Biochemist: The target is the sulfurtransferase TusB from Gammaproteobacteria.

Its sequence is: MLHTVNKSPLTSSCLNNCLRAIGDNDGLLLIEDGVYGADKHQGLKLKPLPSGITVYALKADVEARGLMGRLSEDVRVIDDQEFVDLVVSHNASQSWY

The starting minibinder, our first reference, is: SIPDEININAGQAPTFLRLLRRYFEDPSRRRILEKILTPEDLRKAERITVRFFSEGPPGVILSDEEIQVLSRVLLRLYNYFHQ

Computed backbone of the complex, before any changes:
Amino acid sequence: MLHTVNKSPLTSSCLNNCLRAIGDNDGLLLIEDGVYGADKHQGLKLKPLPSGITVYALKADVEARGLMGRLSEDVRVIDDQEFVDLVVSHNASQSWY
Amino acid sequence: SIPDEININAGQAPTFLRLLRRYFEDPSRRRILEKILTPEDLRKAERITVRFFSEGPPGVILSDEEIQVLSRVLLRLYNYFHQ
Repeated sequence: MLHTVNKSPLTSSCLNNCLRAIGDNDGLLLIEDGVYGADKHQGLKLKPLPSGITVYALKADVEARGLMGRLSEDVRVIDDQEFVDLVVSHNASQSWY
Repeated sequence: SIPDEININAGQAPTFLRLLRRYFEDPSRRRILEKILTPEDLRKAERITVRFFSEGPPGVILSDEEIQVLSRVLLRLYNYFHQ
């Protein structure tokens, strides 16, 4: 399951709701304001998470918000190609609003 | 895997549409779509994207035809990045 969150944890419970439902070996994709969830000063502590969870953040959104170098170490920054590859490799997704 | 054909399902479409929206909104990304899509598929994909986000994503239903358009766009982008 690929979970997508586009809202900041500072303004929305969407990330928290996602983390309560996320299971082993799921993916978490942070886009738009959701990338603030990966800011090590304000955002998600990525532990504890279920086993095998990968957290992705879209590079364009990270750069636009000045967050390069501020992300939690466990977050994988991805480009558009990797985003497309994630869509192709995950047969189910959940967008959190 | 790297398929010669991509057929997405309704569960994958919302995630792809979030990427596709930015491709229509960003001029440099829009030029990529213009290069790889027919004018008809470009118009169809843009209409699908606008409708999906203007109607509020929870509860938007995509038709089989709309899913087929999105599948073609995804394949074209996939090939663009993997060539």

Where do they meet?

Structural biologist: The binder's first and fourth helices lie against a target helix spanning Asp80 to Val88. The first also reaches neighbouring strands and loops, including the target's Ile31 and Tyr97. All structures and binding effects here are computed, not measured.

Biochemist: Give me a call on binder arginine 21 to asparagine: keep, cut, or indifferent?

Structural biologist: Indifferent; predicted binding is flat, so the reference stands. This first-helix position loses its salt bridge to target Glu32, which suggests that bridge contributes little.

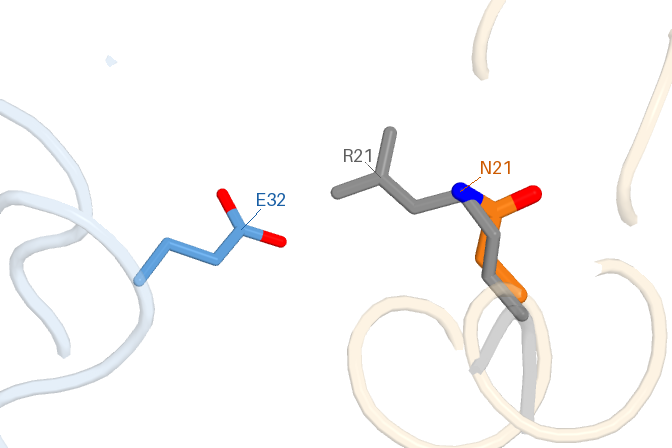
Arginine 21 (gray) to asparagine (orange), with target Glu32 (blue). Dashes in these pictures mark polar contacts in a single prediction; a bond that most other predictions lack is treated as absent in the text.

Biochemist: Does asparagine 9 to threonine hurt or help?

Structural biologist: Neither, by prediction. Asn9, in a loop, hydrogen-bonds to the backbone of target Asn91, a residue threonine only grazes. The bond seems dispensable, but Asn9 stays.

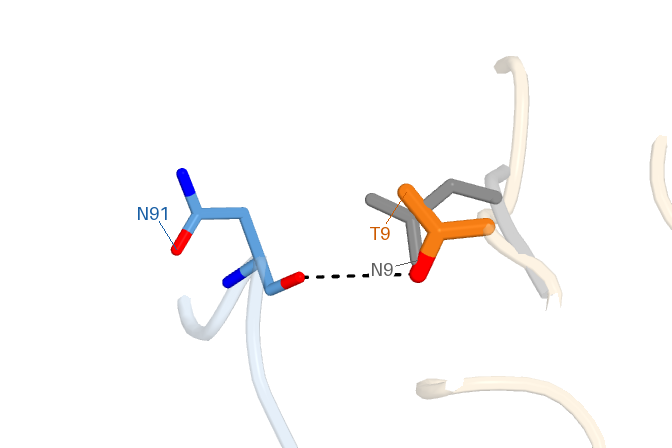
Asparagine 9 to threonine, with target Asn91.

Biochemist: How does glutamine 12 to methionine affect the bound state?

Structural biologist: Its predicted stability is about the same, so Gln12 stays. In the first helix, glutamine hydrogen-bonds to the backbone of target Val87 and His90. Methionine instead rests against those residues, Ala92 and Ser93, perhaps making up in packing what it loses in bonds.

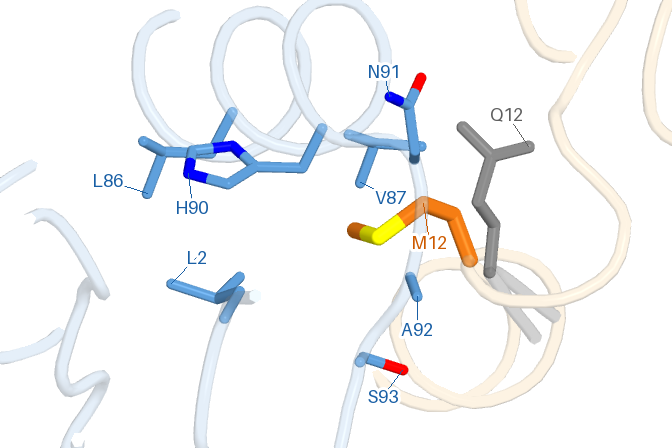
Glutamine 12 to methionine, with target Val87, His90, Asn91, Ala92 and Ser93.

Biochemist: Your call on tyrosine 78 to glutamate?

Structural biologist: Indifferent; modelled binding is flat, and Tyr78 remains. Both side chains reach from the fourth helix to target Val84 and Val88. Glutamate brings a like charge near target Asp85, possibly offset by added packing from binder Leu74 and His82.

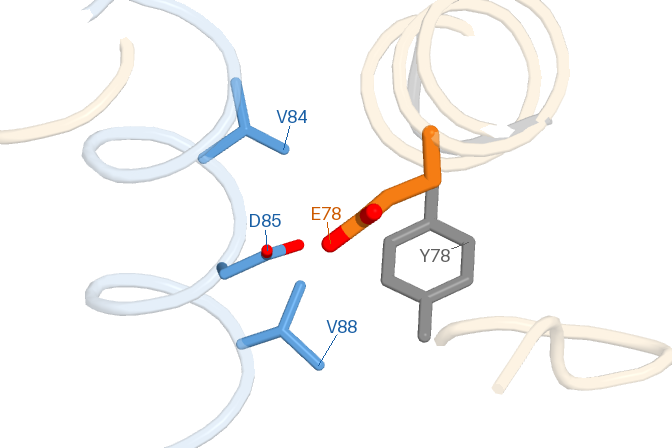
Tyrosine 78 to glutamate, with target Val84, Asp85 and Val88.

Biochemist: Say whether arginine 18 to phenylalanine hurts or helps.

Structural biologist: It helps predicted binding, and this variant becomes the reference. Either first-helix residue lies against target Asn6, Ile31 and Tyr97, but an uncharged ring probably suits the isoleucine and tyrosine better. The backbone of binder Thr15 also gains a hydrogen bond to target Ser95.

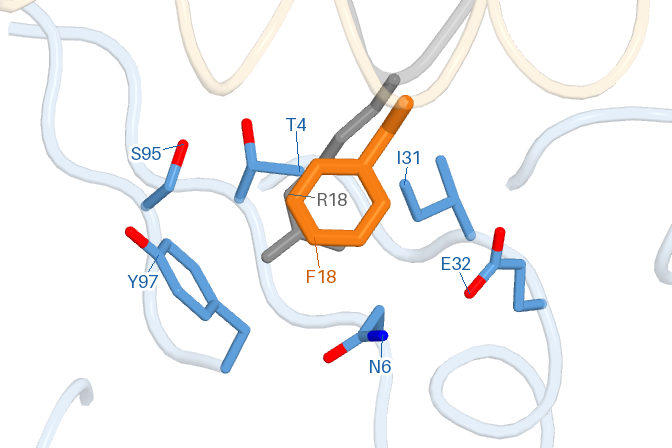
Arginine 18 to phenylalanine, with target Asn6, Ile31 and Tyr97.

Biochemist: What does glutamate 55 to lysine do to the bound state?

Structural biologist: It is predicted to stabilise it, so Lys55 joins the reference. Neither residue, on the third helix, holds a lasting target contact, so direct contacts don't explain this. Binder Thr15 gains a hydrogen bond to target Ser93, and the charge reversal might act at a distance.

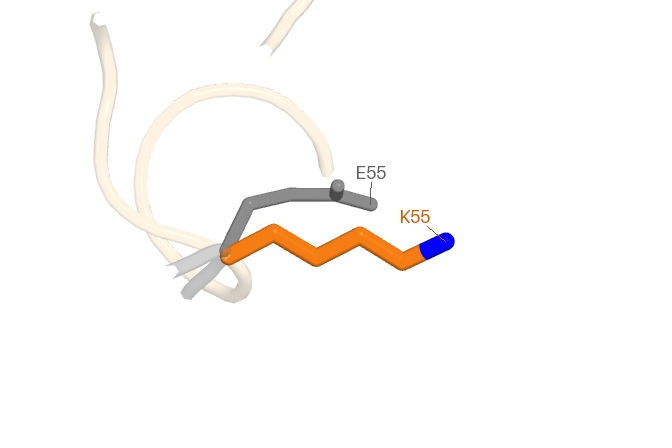
Glutamate 55 to lysine, with no target residue near enough to show.

Biochemist: Leucine 19 to phenylalanine: keep, cut, or indifferent?

Structural biologist: Cut; predicted binding worsens. Leu19, in the first helix, sits against target Phe83, and the ring also reaches Asp80 and Val84. Wider contact need not mean better fit; the extra bulk may crowd the site.

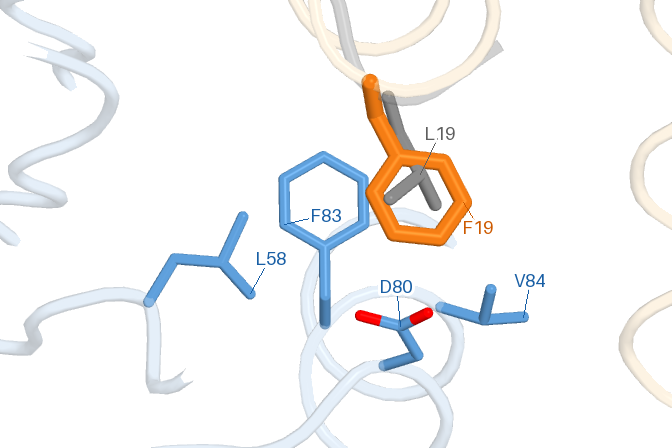
Leucine 19 to phenylalanine, with target Leu58, Asp80, Phe83 and Val84.

Biochemist: Does phenylalanine 81 to tyrosine hurt or help?

Structural biologist: It hurts computed binding, so Phe81 stays. This fourth-helix ring covers target Asp80, Gln81 and Val84, whereas tyrosine loses Asp80. Accommodating the hydroxyl may shift the ring.

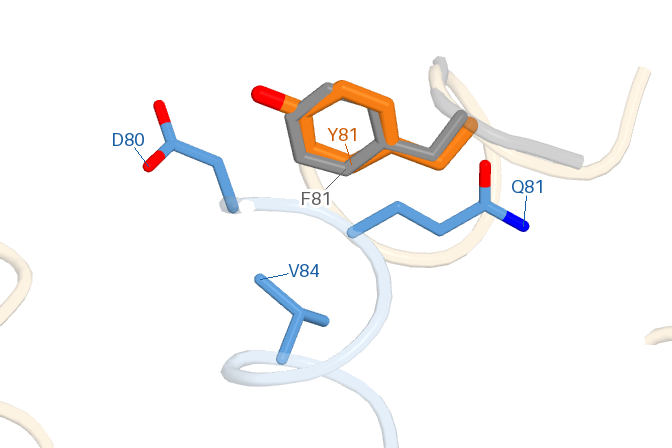
Phenylalanine 81 to tyrosine, with target Asp80, Gln81 and Val84.

Biochemist: How would you characterise the impact of threonine 15 to alanine?

Structural biologist: The modelled bound state is destabilised, so Thr15 remains. From the first helix it touches target Thr4 and Phe83 and hydrogen-bonds to Ser93 and Ser95. Alanine retains only the backbone bond to Ser95. New bonds from binder Gly11 to target Ser93 apparently cannot make up for threonine's hydroxyl and methyl.

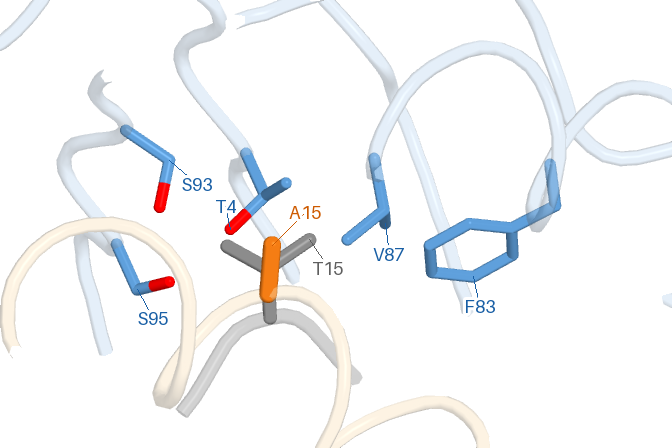
Threonine 15 to alanine, with target Thr4, Phe83, Ser93 and Ser95.

Biochemist: Give me a call on phenylalanine 18 to asparagine.

Structural biologist: Cut; expected binding worsens. Asparagine still meets target Ile31 and hydrogen-bonds to Tyr97, but gives up the ring's packing against Asn6 and Tyr97. That looks like a poor exchange.

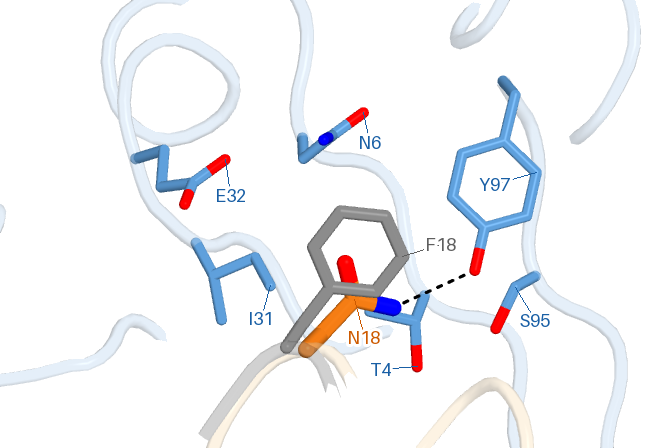
Phenylalanine 18 to asparagine, with target Asn6, Ile31 and Tyr97.

Biochemist: And phenylalanine 18 back to arginine: hurt or help?

Structural biologist: It hurts predicted binding greatly, so Phe18 stays. Arginine touches the same target residues and even hydrogen-bonds to Tyr97, but partly burying its charge is probably costly. Binder Thr15 also loses its backbone bond to target Ser95, and binder Leu74 its contact with target Val84.

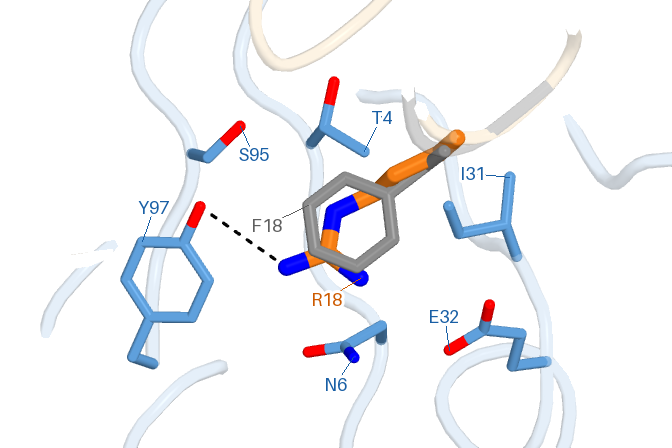
Phenylalanine 18 to arginine, with target Asn6, Ile31 and Tyr97.

Biochemist: How does the bound state respond to proline 57 to glycine?

Structural biologist: It is predicted to be destabilised, and the variant is dropped. Pro57, in a loop, leans on target Tyr97, which glycine hardly reaches; glycine may also loosen the loop. Binder Phe52 picks up contact with that tyrosine, but binder Thr15 loses its bond to target Ser93.

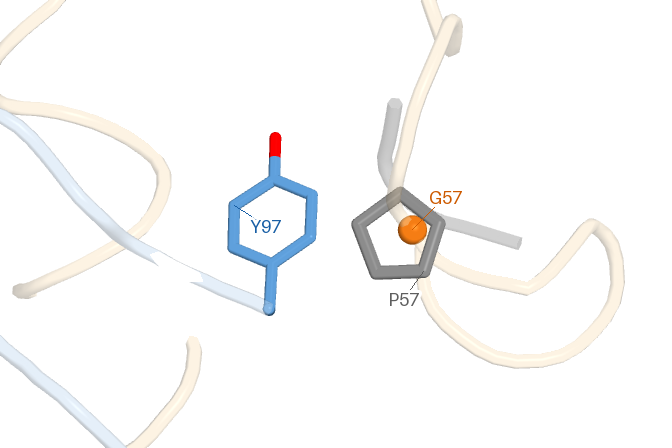
Proline 57 to glycine, with target Tyr97.

Biochemist: Your call on phenylalanine 18 to leucine?

Structural biologist: Cut; computed binding worsens. Leucine keeps target Ile31 but loses Asn6 and Tyr97. Taken with asparagine and arginine, this suggests the position needs a broad, uncharged aromatic face, beyond mere hydrophobicity.

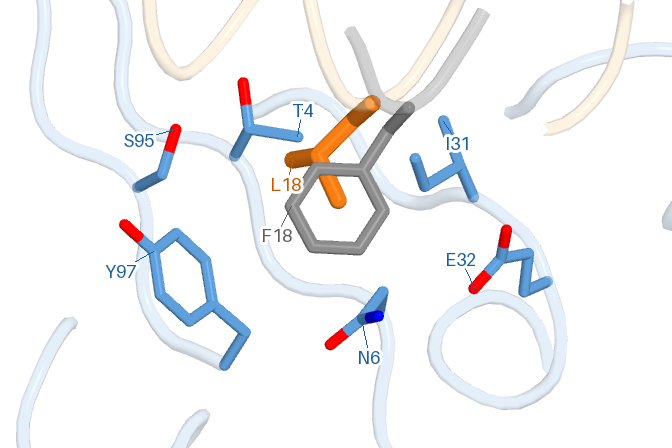
Phenylalanine 18 to leucine, with target Asn6, Ile31 and Tyr97.

Biochemist: Say whether proline 14 to isoleucine hurts or helps.

Structural biologist: It helps predicted binding, and Ile14 enters the reference. Both residues only brush target Ser95 and Tyr97, so the effect may be indirect, with the first helix settling differently without proline. Binder Leu19 and Leu77 gain contact with target Asp80 and Val84 respectively, although binder Thr15 loses its backbone bond to target Ser95.

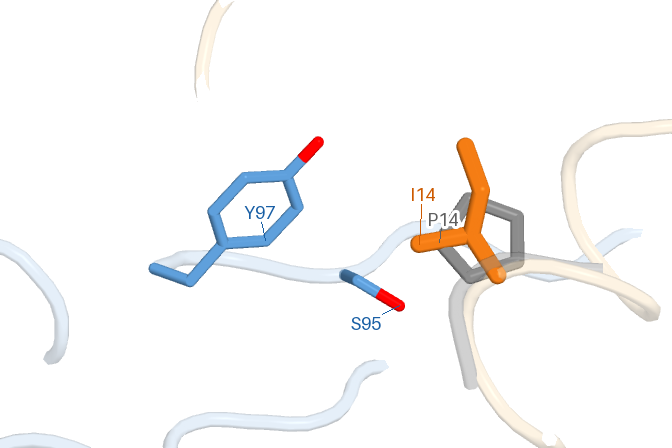
Proline 14 to isoleucine, with target Ser95 and Tyr97.

Biochemist: What is the impact of proline 57 to methionine on the bound state?

Structural biologist: Its modelled stability is essentially unaltered, so Pro57 stays. Methionine preserves the packing against target Tyr97. Set beside glycine, that suggests contact matters more here than proline's rigidity.

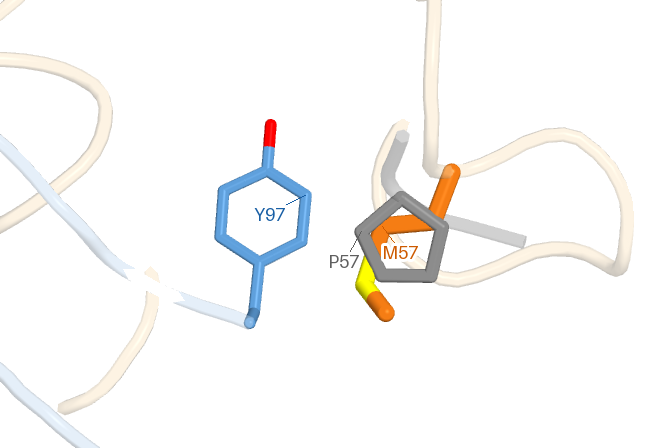
Proline 57 to methionine, with target Tyr97.

Biochemist: Asparagine 7 to glutamate: keep, cut, or indifferent?

Structural biologist: Indifferent; predicted binding is flat, and the reference stands. Neither loop residue steadily engages the target, and a new contact between binder Leu74 and target Val87 brings no evident benefit.

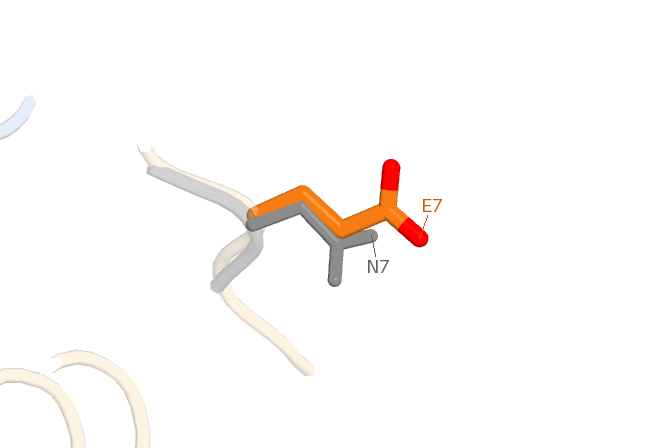
Asparagine 7 to glutamate, with no target residue near enough to show.

Biochemist: Does serine 28 to glutamate hurt or help?

Structural biologist: Neither, by prediction, so Ser28 remains. This second-helix position has no persistent target contact with either side chain.

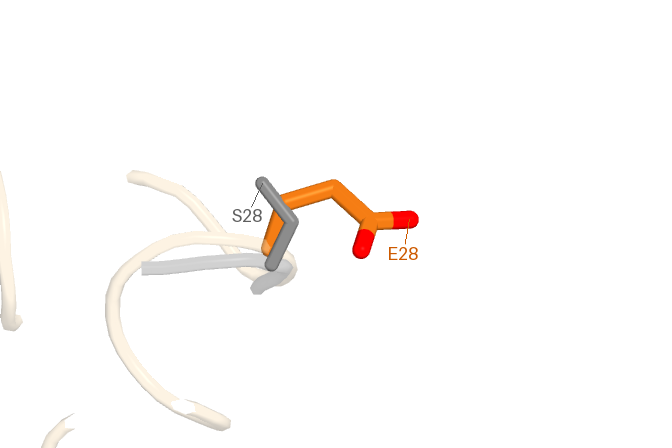
Serine 28 to glutamate, with no target residue near enough to show.

Biochemist: Which design comes out best overall?

Structural biologist: The one with three replacements: arginine 18 to phenylalanine, glutamate 55 to lysine and proline 14 to isoleucine. Its predicted binding is far better than the starting design's, and its interface is modelled with confidence.

Its sequence is: SIPDEININAGQAITFLFLLRRYFEDPSRRRILEKILTPEDLRKAERITVRFFSKGPPGVILSDEEIQVLSRVLLRLYNYFHQ

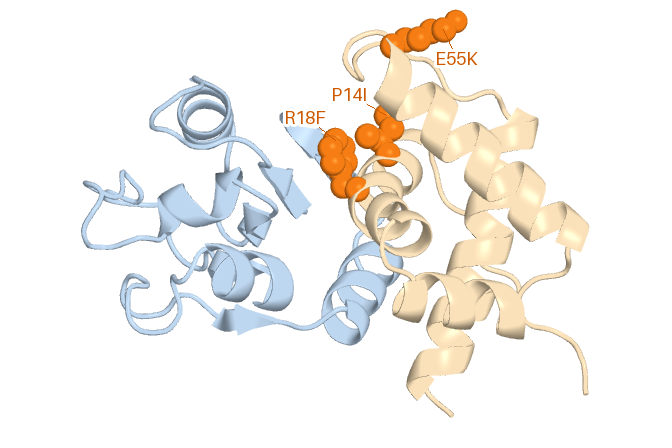
The final complex, with the target pale blue, the binder pale orange and side chains that differ from the start as orange spheres.

Biochemist: So what does this target want from a binder?

Structural biologist: In the first helix, the predictions favour an uncharged aromatic ring at position 18, against target Asn6, Ile31 and Tyr97. They favour threonine at 15, touching target Phe83 while hydrogen-bonding to Ser93 and Ser95, and a leucine-sized side chain at 19. Elsewhere they prefer phenylalanine at 81 and a residue at 57, proline or methionine, that reaches target Tyr97. Isoleucine at 14 and lysine at 55 are favoured too, apparently indirectly.

Binder Leu74, Leu77 and Tyr78 cover target Val84, while binder Arg22 and Arg29 pair with the target's acidic residues, though of these only Tyr78 is tested. Positions 7, 9, 12, 21, 28 and 78 each tolerate the replacement tried. The predictions argue against arginine, asparagine or leucine at 18, trimming 15 to alanine or 57 to glycine, a ring at 19, and an added hydroxyl at 81.